# Ranking nanobody variants against a thioredoxin-like fold protein

The target is a thioredoxin-like fold domain-containing protein from Alphaproteobacteria.

Target sequence: MRAIRLLAVLAIASTSLAAAPAPKKAATRAAAPANWNALVARTPSGTHLLGNPNAKVRLGEYVSYTCSHCAEFHIASEAALRLKYVQSGAVSVEINHVLRDPVDATIAQLVNCGPPSKFLINHSMFLRSQSKWIQGIARSTPAQRNRWYTGDRAMRMRAVASDFHFYDMMATRGYDRMTLDKCISDNALAERLAAISAASDKLGVDHTPSFTLNGQLLVGTNGWDLLEPQIAARL

Starting nanobody, numbered sequentially along the chain: QLQLVESGGGLVQAGGSMRLSCAASRNVADDPLGWHRQAPGKQRELVAKIWQMVTDYADSVKGRFTISRDNTKNTVYLQMNSLKVEDTAVYYCAAFNAAYMEFYWGQGTQVTVSS

The two are predicted to dock like this:
């Protein structure tokens, strides 16, 4: 087709070249980033997409912050996903929240605070440090647990963030208390996160972590060892 | 869709024991789960709650009731010992849905304690 277009453009005196006009206009297209790992976009639905938006393979991750297997998956997969698959532009990764409990919902609200470029670092911090902050559940008092279920959403999330020291964790990422409380109070964000979680139910996600490849839910794939060959097979 | 199905209710004499079961239609191992009850003419009240191996009980049942779960069967249990007439109620299994900040309920199972 390009050669036919080039020949059509060259119809004038047969001294034309074999290329169509589309090649020159297409050649002015912006160069791809040198490293797709630097690109994080917030989608219209409010999920986050790492890497090339036109990747041949689009990985959907379905995760909960309080799920131990989600933390294990993140630790096992992050380097390989980013360096072997995302960096070249061959694979993109979309993060979908599955909200299971008040602590999970609070973390989801906090990691979405600020611009899309901060999301992945915030997200990774909570998953990589889960073994430490998750102990706050076992150490909690009945009064603390009561506060996690009482009052409006923002009151409950502030109680969780205080009781688990999430304000201190987010401060290491450059957030002050006032900024975090504004994000916690953001009802539109909370509604978007609820809708993201509800969409996973409609897709048939019943465990975390779960995965899609190009929109197809993978049955029986619950970790990096089972996921990676399926990514590679589609490249 | 999460479905919760209670079983094990019925008639028991005061001082007796009974075990309620609640089967979930999906994996709920990480979800906050509980039992609530509603006696005739009263508001629904928390009986017992479990999340991440942490349990909470209403004062009226502490020491007599035990919540537990079997994650291989997606099932939560309420073991009720030393039953009293005032334990007579419809017992509901509940799961917390953080996305909507609300509980999902089972259909309920009647427990009747006769003197």
């Amino acid at each position: 087709m390009r050669a036919i277009r080039l020949l059509a453009v060259l119809a004038i005196a047969s001294t034309s070249l074999a290329a169509a006009p589309a090649p020159k206009k297409a050649a002015t297209r912006a160069a791809a980033p040198a490293n797709w790992n630097a690109l994080v976009a917030r989608t219209p639905s409010g999920t986050h997409l790492l890497g090339n938006p036109n990747a041949k393979v689009r990985l959907g991750e379905y995760v909960s912050y309080t799920c131990s297997h989600c933390a294990e998956f993140h630790i096992a997969s992050e380097a390989a996903l980013r360096l072997k698959y995302v960096q070249s532009g061959a694979v993109s990764v979309e993060i979908n929240h599955v909200l299971r409990d008040p602590v999970d919902a609070t973390i989801a609200q906090l990691v979405n605070c600020g611009p899309p470029s901060k999301f992945l670092i915030n997200h990774s911090m909570f998953l990589r440090s889960q073994s430490k902050w998750i102990q706050g559940i076992a150490r909690s008092t009945p009064a603390q647990r009561n506060r996690w279920y009482t009052g409006d959403r923002a009151m409950r999330m502030r109680a969780v963030a205080s009781d688990f020291h999430f304000y201190d964790m987010m401060a290491t990422r450059g957030y002050d208390r006032m900024t975090l409380d504004k994000c916690i109070s953001d009802n539109a964000l909370a509604e978007r996160l609820a809708a993201i979680s509800a969409a996973s139910d409609k897709l048939g996600v019943d465990h975390t972590p779960s995965f899609t490849l190009n929109g197809q839910l993978l049955v029986g794939t619950n970790g990096w060892d089972l996921l990676e060959p399926q990514i590679a097979a589609r490249l | 869709q999460l479905q919760l199905v209670e079983s094990g209710g019925g008639l028991v004499q005061a001082g007796g024991s009974m075990r309620l079961s609640c089967a979930a239609s999906r994996n709920v191992a990480d979800d906050p789960l509980g039992w609530h009850r509603q006696a005739p003419g009263k508001q629904r009240e928390l009986v017992a709650k479990i999340w991440q191996m942490v349990t909470d009980y209403a004062d009226s049942v502490k020491g007599r009731f035990t919540i537990s779960r079997d994650n291989t069967k997606n099932t939560v249990y309420l073991q009720m010992n030393s039953l009293k007439v005032e334990d007579t109620a419809v017992y509901y299994c509940a799961a917390f849905n953080a996305a909507y900040m609300e509980f999902y309920w089972g259909q309920g199972t009647q427990v009747t304690v006769s003197s």

All structures and effects on binding described here come from computed models of the complex, not from measurements.

1. Asp31, in the binder's CDR1 loop, forms a salt bridge with target Arg100. What does Asp31Tyr do to binding? Prediction: The variant ranks better than the starting design and becomes the template for the next round. Tyr31 lies against target Arg100, and binder Asp30 now packs there too. Binder Arg26 leaves the like charge of that arginine and pairs with target Asp201, while binder Asn27 gains a hydrogen bond to the backbone of target Asp206. The benefit may come from this resettling of the loop as much as from the ring itself.

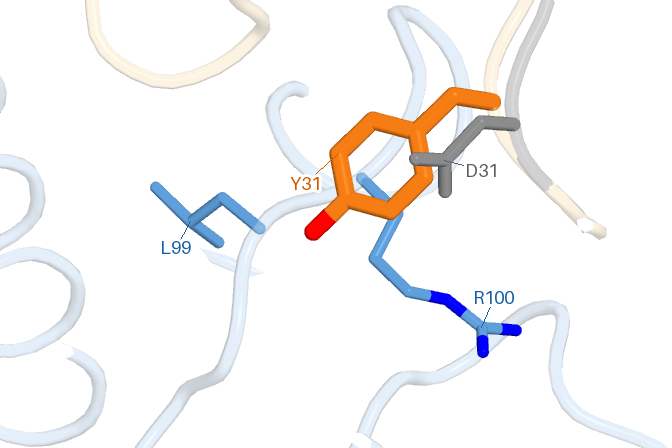
Asp31Tyr beside target Leu99 and Arg100, with the old side chain in gray, the new one in orange and target residues in blue. Throughout, dashed lines are the polar contacts of just the one model drawn; only those that persist from model to model count as bonds in the text.

2. In the template, binder Arg26 pairs with target Asp201, and binder Asn27 hydrogen-bonds to the backbone of target Asp206. How does Arg26Gln + Asn27Val compare? Prediction: The pair is predicted to impair binding and is set aside. Gln26 finds no lasting partner, and Val27 only grazes target Asp206. Glutamine lacks the charge for a salt bridge and valine's side chain cannot hydrogen-bond, so either loss, or both, could be responsible.

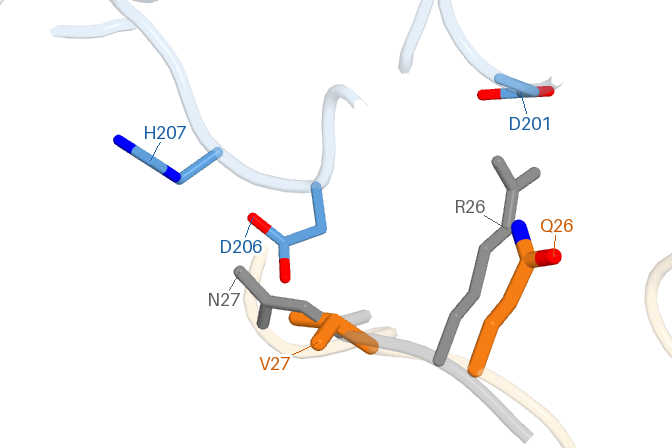
Arg26Gln + Asn27Val, with target Asp201, Asp206 and His207.

3. Gln52, in the binder's CDR2, rests against Ile137 on a target helix. What follows from Gln52Ile? Prediction: This design ranks worse, so Gln52 stays. Ile52 makes only marginal contact with target Ile137. Matching one hydrophobic residue with another helps only if they meet, and the shorter, branched isoleucine probably lacks the reach of glutamine.

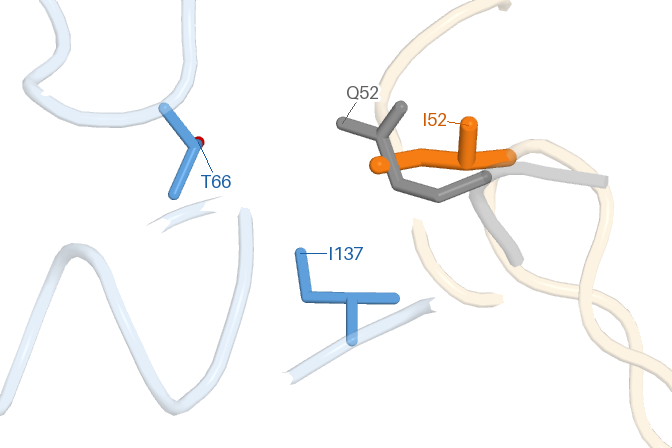
Gln52Ile, with target Thr66 and Ile137.

4. Binder Asp30, in CDR1, both packs against target Arg100 and forms a salt bridge with it. How does Asp30Phe fare? Prediction: Predicted binding is essentially unchanged, and the template keeps Asp30. Phe30 still lies against the arginine, without the charge pairing. Aromatic rings sit well on arginine side chains, which may offset the lost salt bridge.

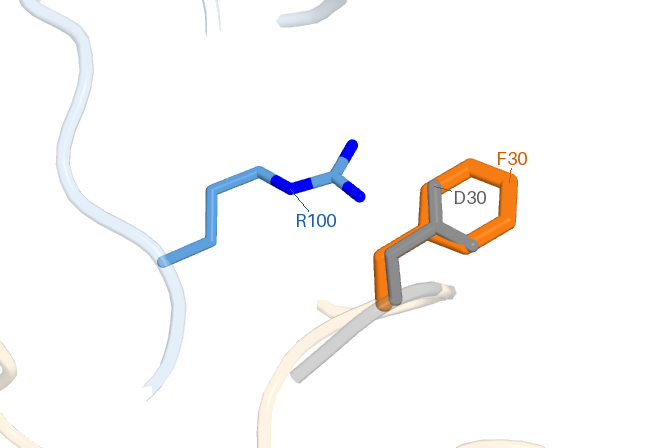
Asp30Phe next to target Arg100.

5. Binder Arg26 reaches from CDR1 to form its salt bridge with Asp201 on a target helix. What is the effect of Arg26Tyr? Prediction: The variant is predicted to bind more weakly and is not kept. Tyr26 settles against target Asp206 instead, and binder Asn27 loses its hydrogen bond to that residue's backbone. As in round 2, both polar links disappear, which suggests that they are worth more than the packing a ring offers here.

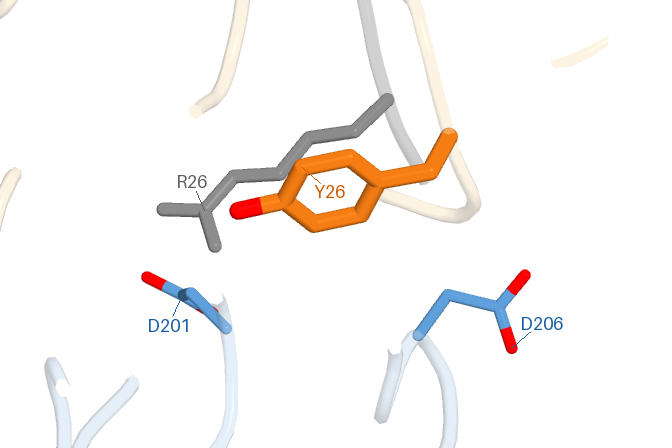
Arg26Tyr, with target Asp201 and Asp206.

6. Lys49, in the binder's CDR2, only brushes target Arg145, Asn146 and Tyr149. Does Lys49Gln change the ranking? Prediction: It ranks about the same, and Lys49 remains. Gln49 packs against target Tyr149, and a positive charge near target Arg145 is gone. Both changes look helpful on paper, but the position may be too loosely engaged for them to matter.

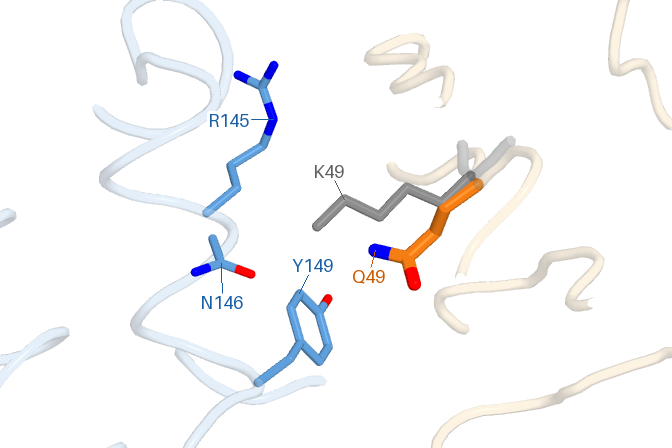
Lys49Gln among target Arg145, Asn146 and Tyr149.

7. Ala99, in the binder's CDR3, sits against Ala194 on a target helix. What happens with Ala99Tyr? Prediction: Predicted binding is reduced, leaving the template as it was. Tyr99 contacts target Ala190 and Glu191 and hydrogen-bonds to the latter, but neighbouring binder Ala98 loses its packing on target Arg100 and Asp101. The large ring seems to make its own contacts at the cost of shifting CDR3 away from that target loop.

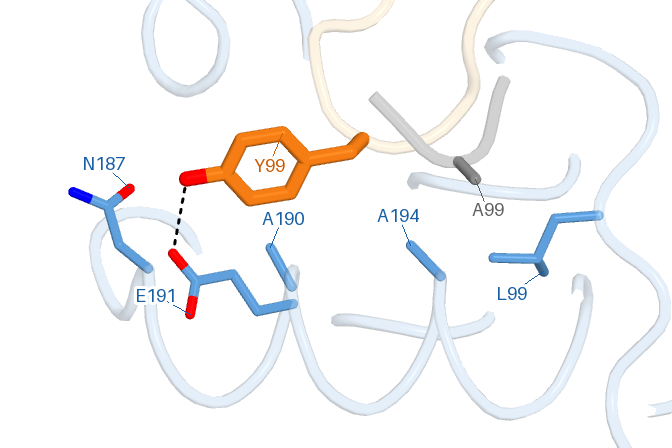
Ala99Tyr, with target Leu99, Ala190, Glu191 and Ala194.

8. Binder Phe103, in CDR3, leans on Tyr149 of a target helix. How does Phe103Ile compare with the template? Prediction: It ranks far worse and is dropped. Ile103 has no consistent contact with the target. Other binder residues lose contacts too: Ala98 with target Leu99, Met101 with target Pro102, and Asn27 with the backbone of target Asp206. The aromatic ring probably helps to seat the nanobody as a whole.

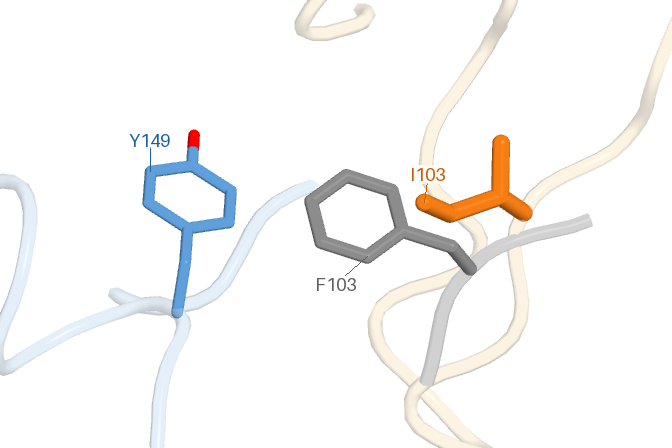
Phe103Ile next to target Tyr149.

9. Binder Asp56, in CDR2, packs against target Arg145 and forms a salt bridge with it, while binder Glu102, in CDR3, scarcely reaches target Arg156. What does Asp56Met + Glu102Asp do? Prediction: The combination is predicted to impair binding severely, and neither mutation is kept. Met56 retains the packing without the charge pairing, Asp102 remains peripheral, and binder Asn27 loses its hydrogen bond to target Asp206. The missing salt bridge is a plausible cause, although neither mutation is tested alone.

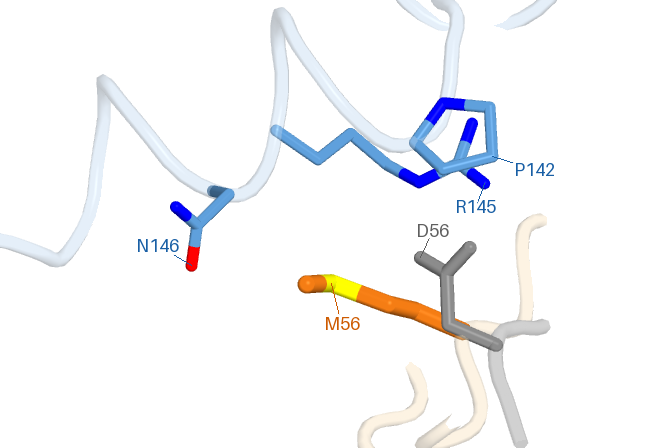
Asp56Met, with target Pro142, Arg145 and Asn146.

10. Trp51, in the binder's CDR2, lies against target Asp101, Val103, Ile137 and Trp148. Where does Trp51Val rank? Prediction: It ranks far worse, and the template retains Trp51. The variant cannot be placed reliably on the target, so there are no new contacts to interpret. Presumably valine is too small to span the largely hydrophobic patch that the indole ring covers.

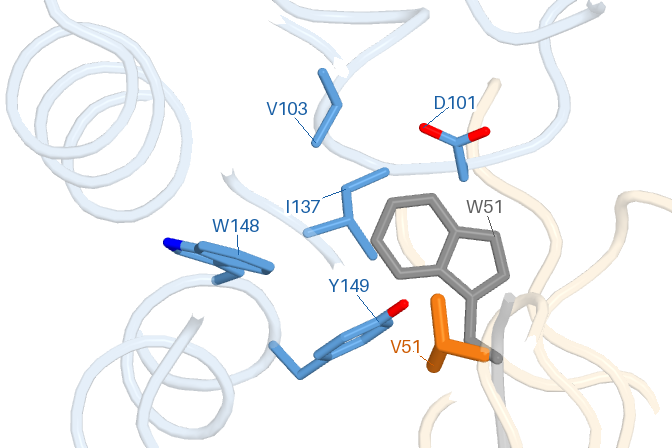
Trp51Val, with target Asp101, Val103, Ile137 and Trp148.

11. Binder Ala98, in CDR3, touches the target loop at Leu99, Arg100 and Asp101. What is expected of Ala98Glu? Prediction: This variant is predicted to bind much more weakly and is not carried forward. Glu98 contacts target Asp101 and Pro102 and gains a salt bridge with target Arg156. However, binder Phe96 and Met101 both come off target Pro102, and the Met101 backbone loses its hydrogen bond to target Arg156. A longer, acidic side chain beside target Asp101 probably disturbs the fit of CDR3 by more than the salt bridge and some new packing elsewhere can repay.

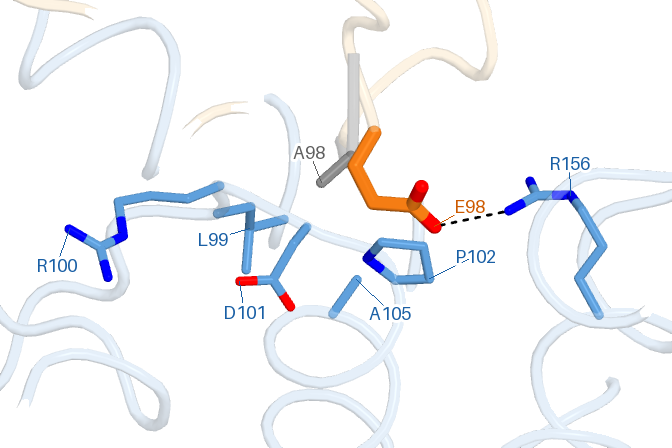
Ala98Glu, with target Leu99, Arg100, Asp101, Pro102 and Arg156.

12. Binder Val54, in CDR2, contacts target Ile137 and Arg145, and binder Phe103 rests on target Tyr149. How does Val54Gln + Phe103Trp fare? Prediction: Predicted binding is improved, and both mutations join Asp31Tyr in the template. Gln54 lies along target Arg145 and hydrogen-bonds to it, while Trp103 preserves the aromatic contact with target Tyr149. An amide oxygen suits arginine's hydrogen-bond donors, and an indole offers a broader packing face. Either could explain the gain, since the two arrive together.

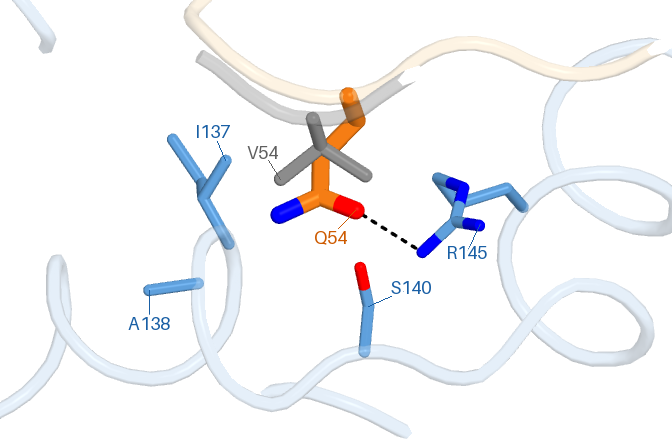
Val54Gln, with target Ile137, Ala138, Ser140 and Arg145.

13. In the new template, binder Trp51 still covers target Asp101, Val103, Ile137 and Trp148. What does Trp51Asn do? Prediction: Predicted binding is sharply reduced, so Trp51 stays. Asn51 leaves that patch and merely skims target Arg145. The rest of CDR2 rearranges: Gln52 comes off target Ile137, Met53 meets target Ala138, and Gln54 switches its hydrogen bond from target Arg145 to the Ile137 backbone. With both a small nonpolar and a small polar replacement faring badly, the size and flat shape of tryptophan appear to be what counts.

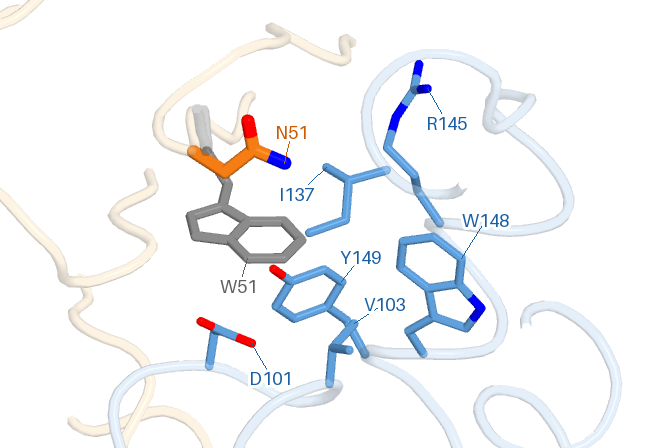
Trp51Asn, with target Asp101, Val103, Ile137, Arg145 and Trp148.

14. Binder Gln52 continues to rest on target Ile137. How does Gln52Met compare? Prediction: The two designs rank about level, and the template keeps glutamine. Met52 maintains the contact with target Ile137. Methionine resembles glutamine in length and flexibility, so, taken with the isoleucine of round 3, this suggests that reach matters more here than polarity.

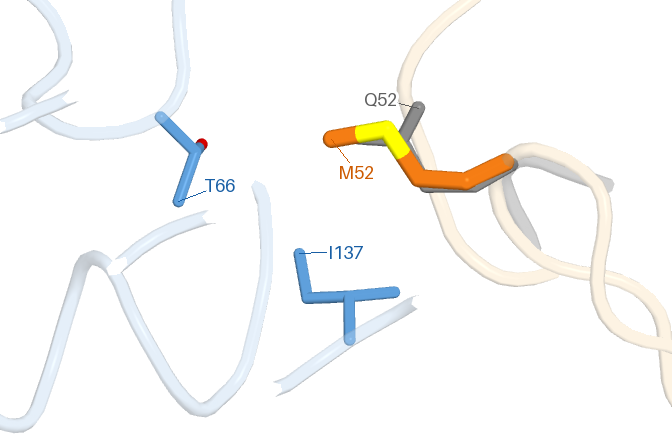
Gln52Met, with target Thr66 and Ile137.

15. Binder Gln52 touches target Ile137, and binder Ala98 sits against target Leu99, Arg100 and Asp101. What follows from Gln52Trp + Ala98Phe? Prediction: The double mutant ranks far worse and is discarded. No dependable model of its complex emerges, so contacts cannot explain the result. Crowding at binder position 98 would agree with round 11, but Trp52 may also contribute.

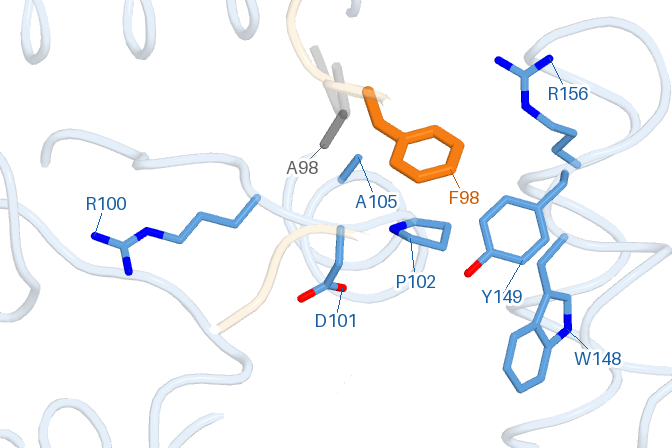
Ala98Phe, with target Arg100, Asp101, Pro102, Trp148 and Arg156.

16. Binder Ala98 meets the target loop from Leu99 to Asp101 with a methyl group as its side chain. What is the effect of Ala98Gly? Prediction: The variant is predicted to bind more tightly, and the mutation is kept. Gly98 forms backbone-to-backbone hydrogen bonds with target Leu99 and Arg100, and binder Ala99 does likewise with target Leu99. Binder Phe96 gains packing on target Asp101, and binder Met101 on target Ala105. Removing the methyl probably lets the main chains approach closely enough to pair, which also fits the poor showing of larger residues here.

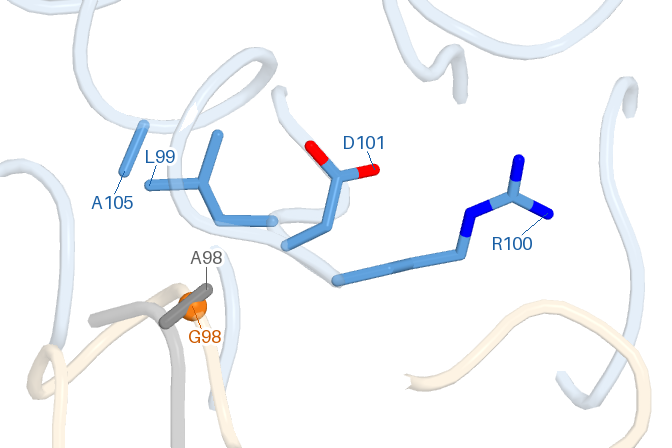
Ala98Gly, with target Leu99, Arg100, Asp101 and Ala105.

The best design overall carries Asp31Tyr + Val54Gln + Ala98Gly + Phe103Trp. It ranks far better than the starting nanobody, and its interface is predicted with confidence.

Its sequence: QLQLVESGGGLVQAGGSMRLSCAASRNVADYPLGWHRQAPGKQRELVAKIWQMQTDYADSVKGRFTISRDNTKNTVYLQMNSLKVEDTAVYYCAAFNGAYMEWYWGQGTQVTVSS

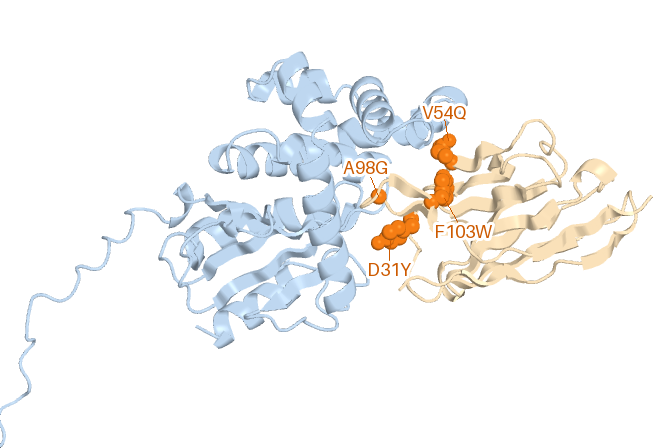
The whole final complex, with the target in pale blue, the binder in pale orange and side chains that differ from the start as orange spheres.

Against this target, the predictions favor large aromatic anchors combined with a close backbone fit. The binder's Trp51 covers the patch formed by target Asp101, Val103, Ile137 and Trp148, and an aromatic residue at binder position 103 rests on target Tyr149. In CDR3, glycine at 98 and alanine at 99 allow pairing with the backbone of the target loop at Leu99 and Arg100. Binder Phe96 and Met101 pack nearby, though no mutation tests them.

Around this core, the predictions favor polar partners: binder Arg26 for target Asp201, binder Asn27 for the backbone of target Asp206, and binder Gln54 and Asp56 for target Arg145. The evidence for positions 27, 54 and 56 comes only from paired mutations. Tyrosine is preferred to aspartate at binder position 31, against target Arg100, and position 52 suits a long, flexible side chain such as glutamine or methionine. Binder positions 30 and 49 tolerate the replacements tried.

The changes to avoid, on these predictions, are shrinking the aromatics at binder positions 51 and 103, adding bulk at 98 or 99, and removing the charge at 26 or, probably, 56. A new salt bridge or hydrogen bond is unlikely to help if making it pulls CDR3 out of its fit with the target.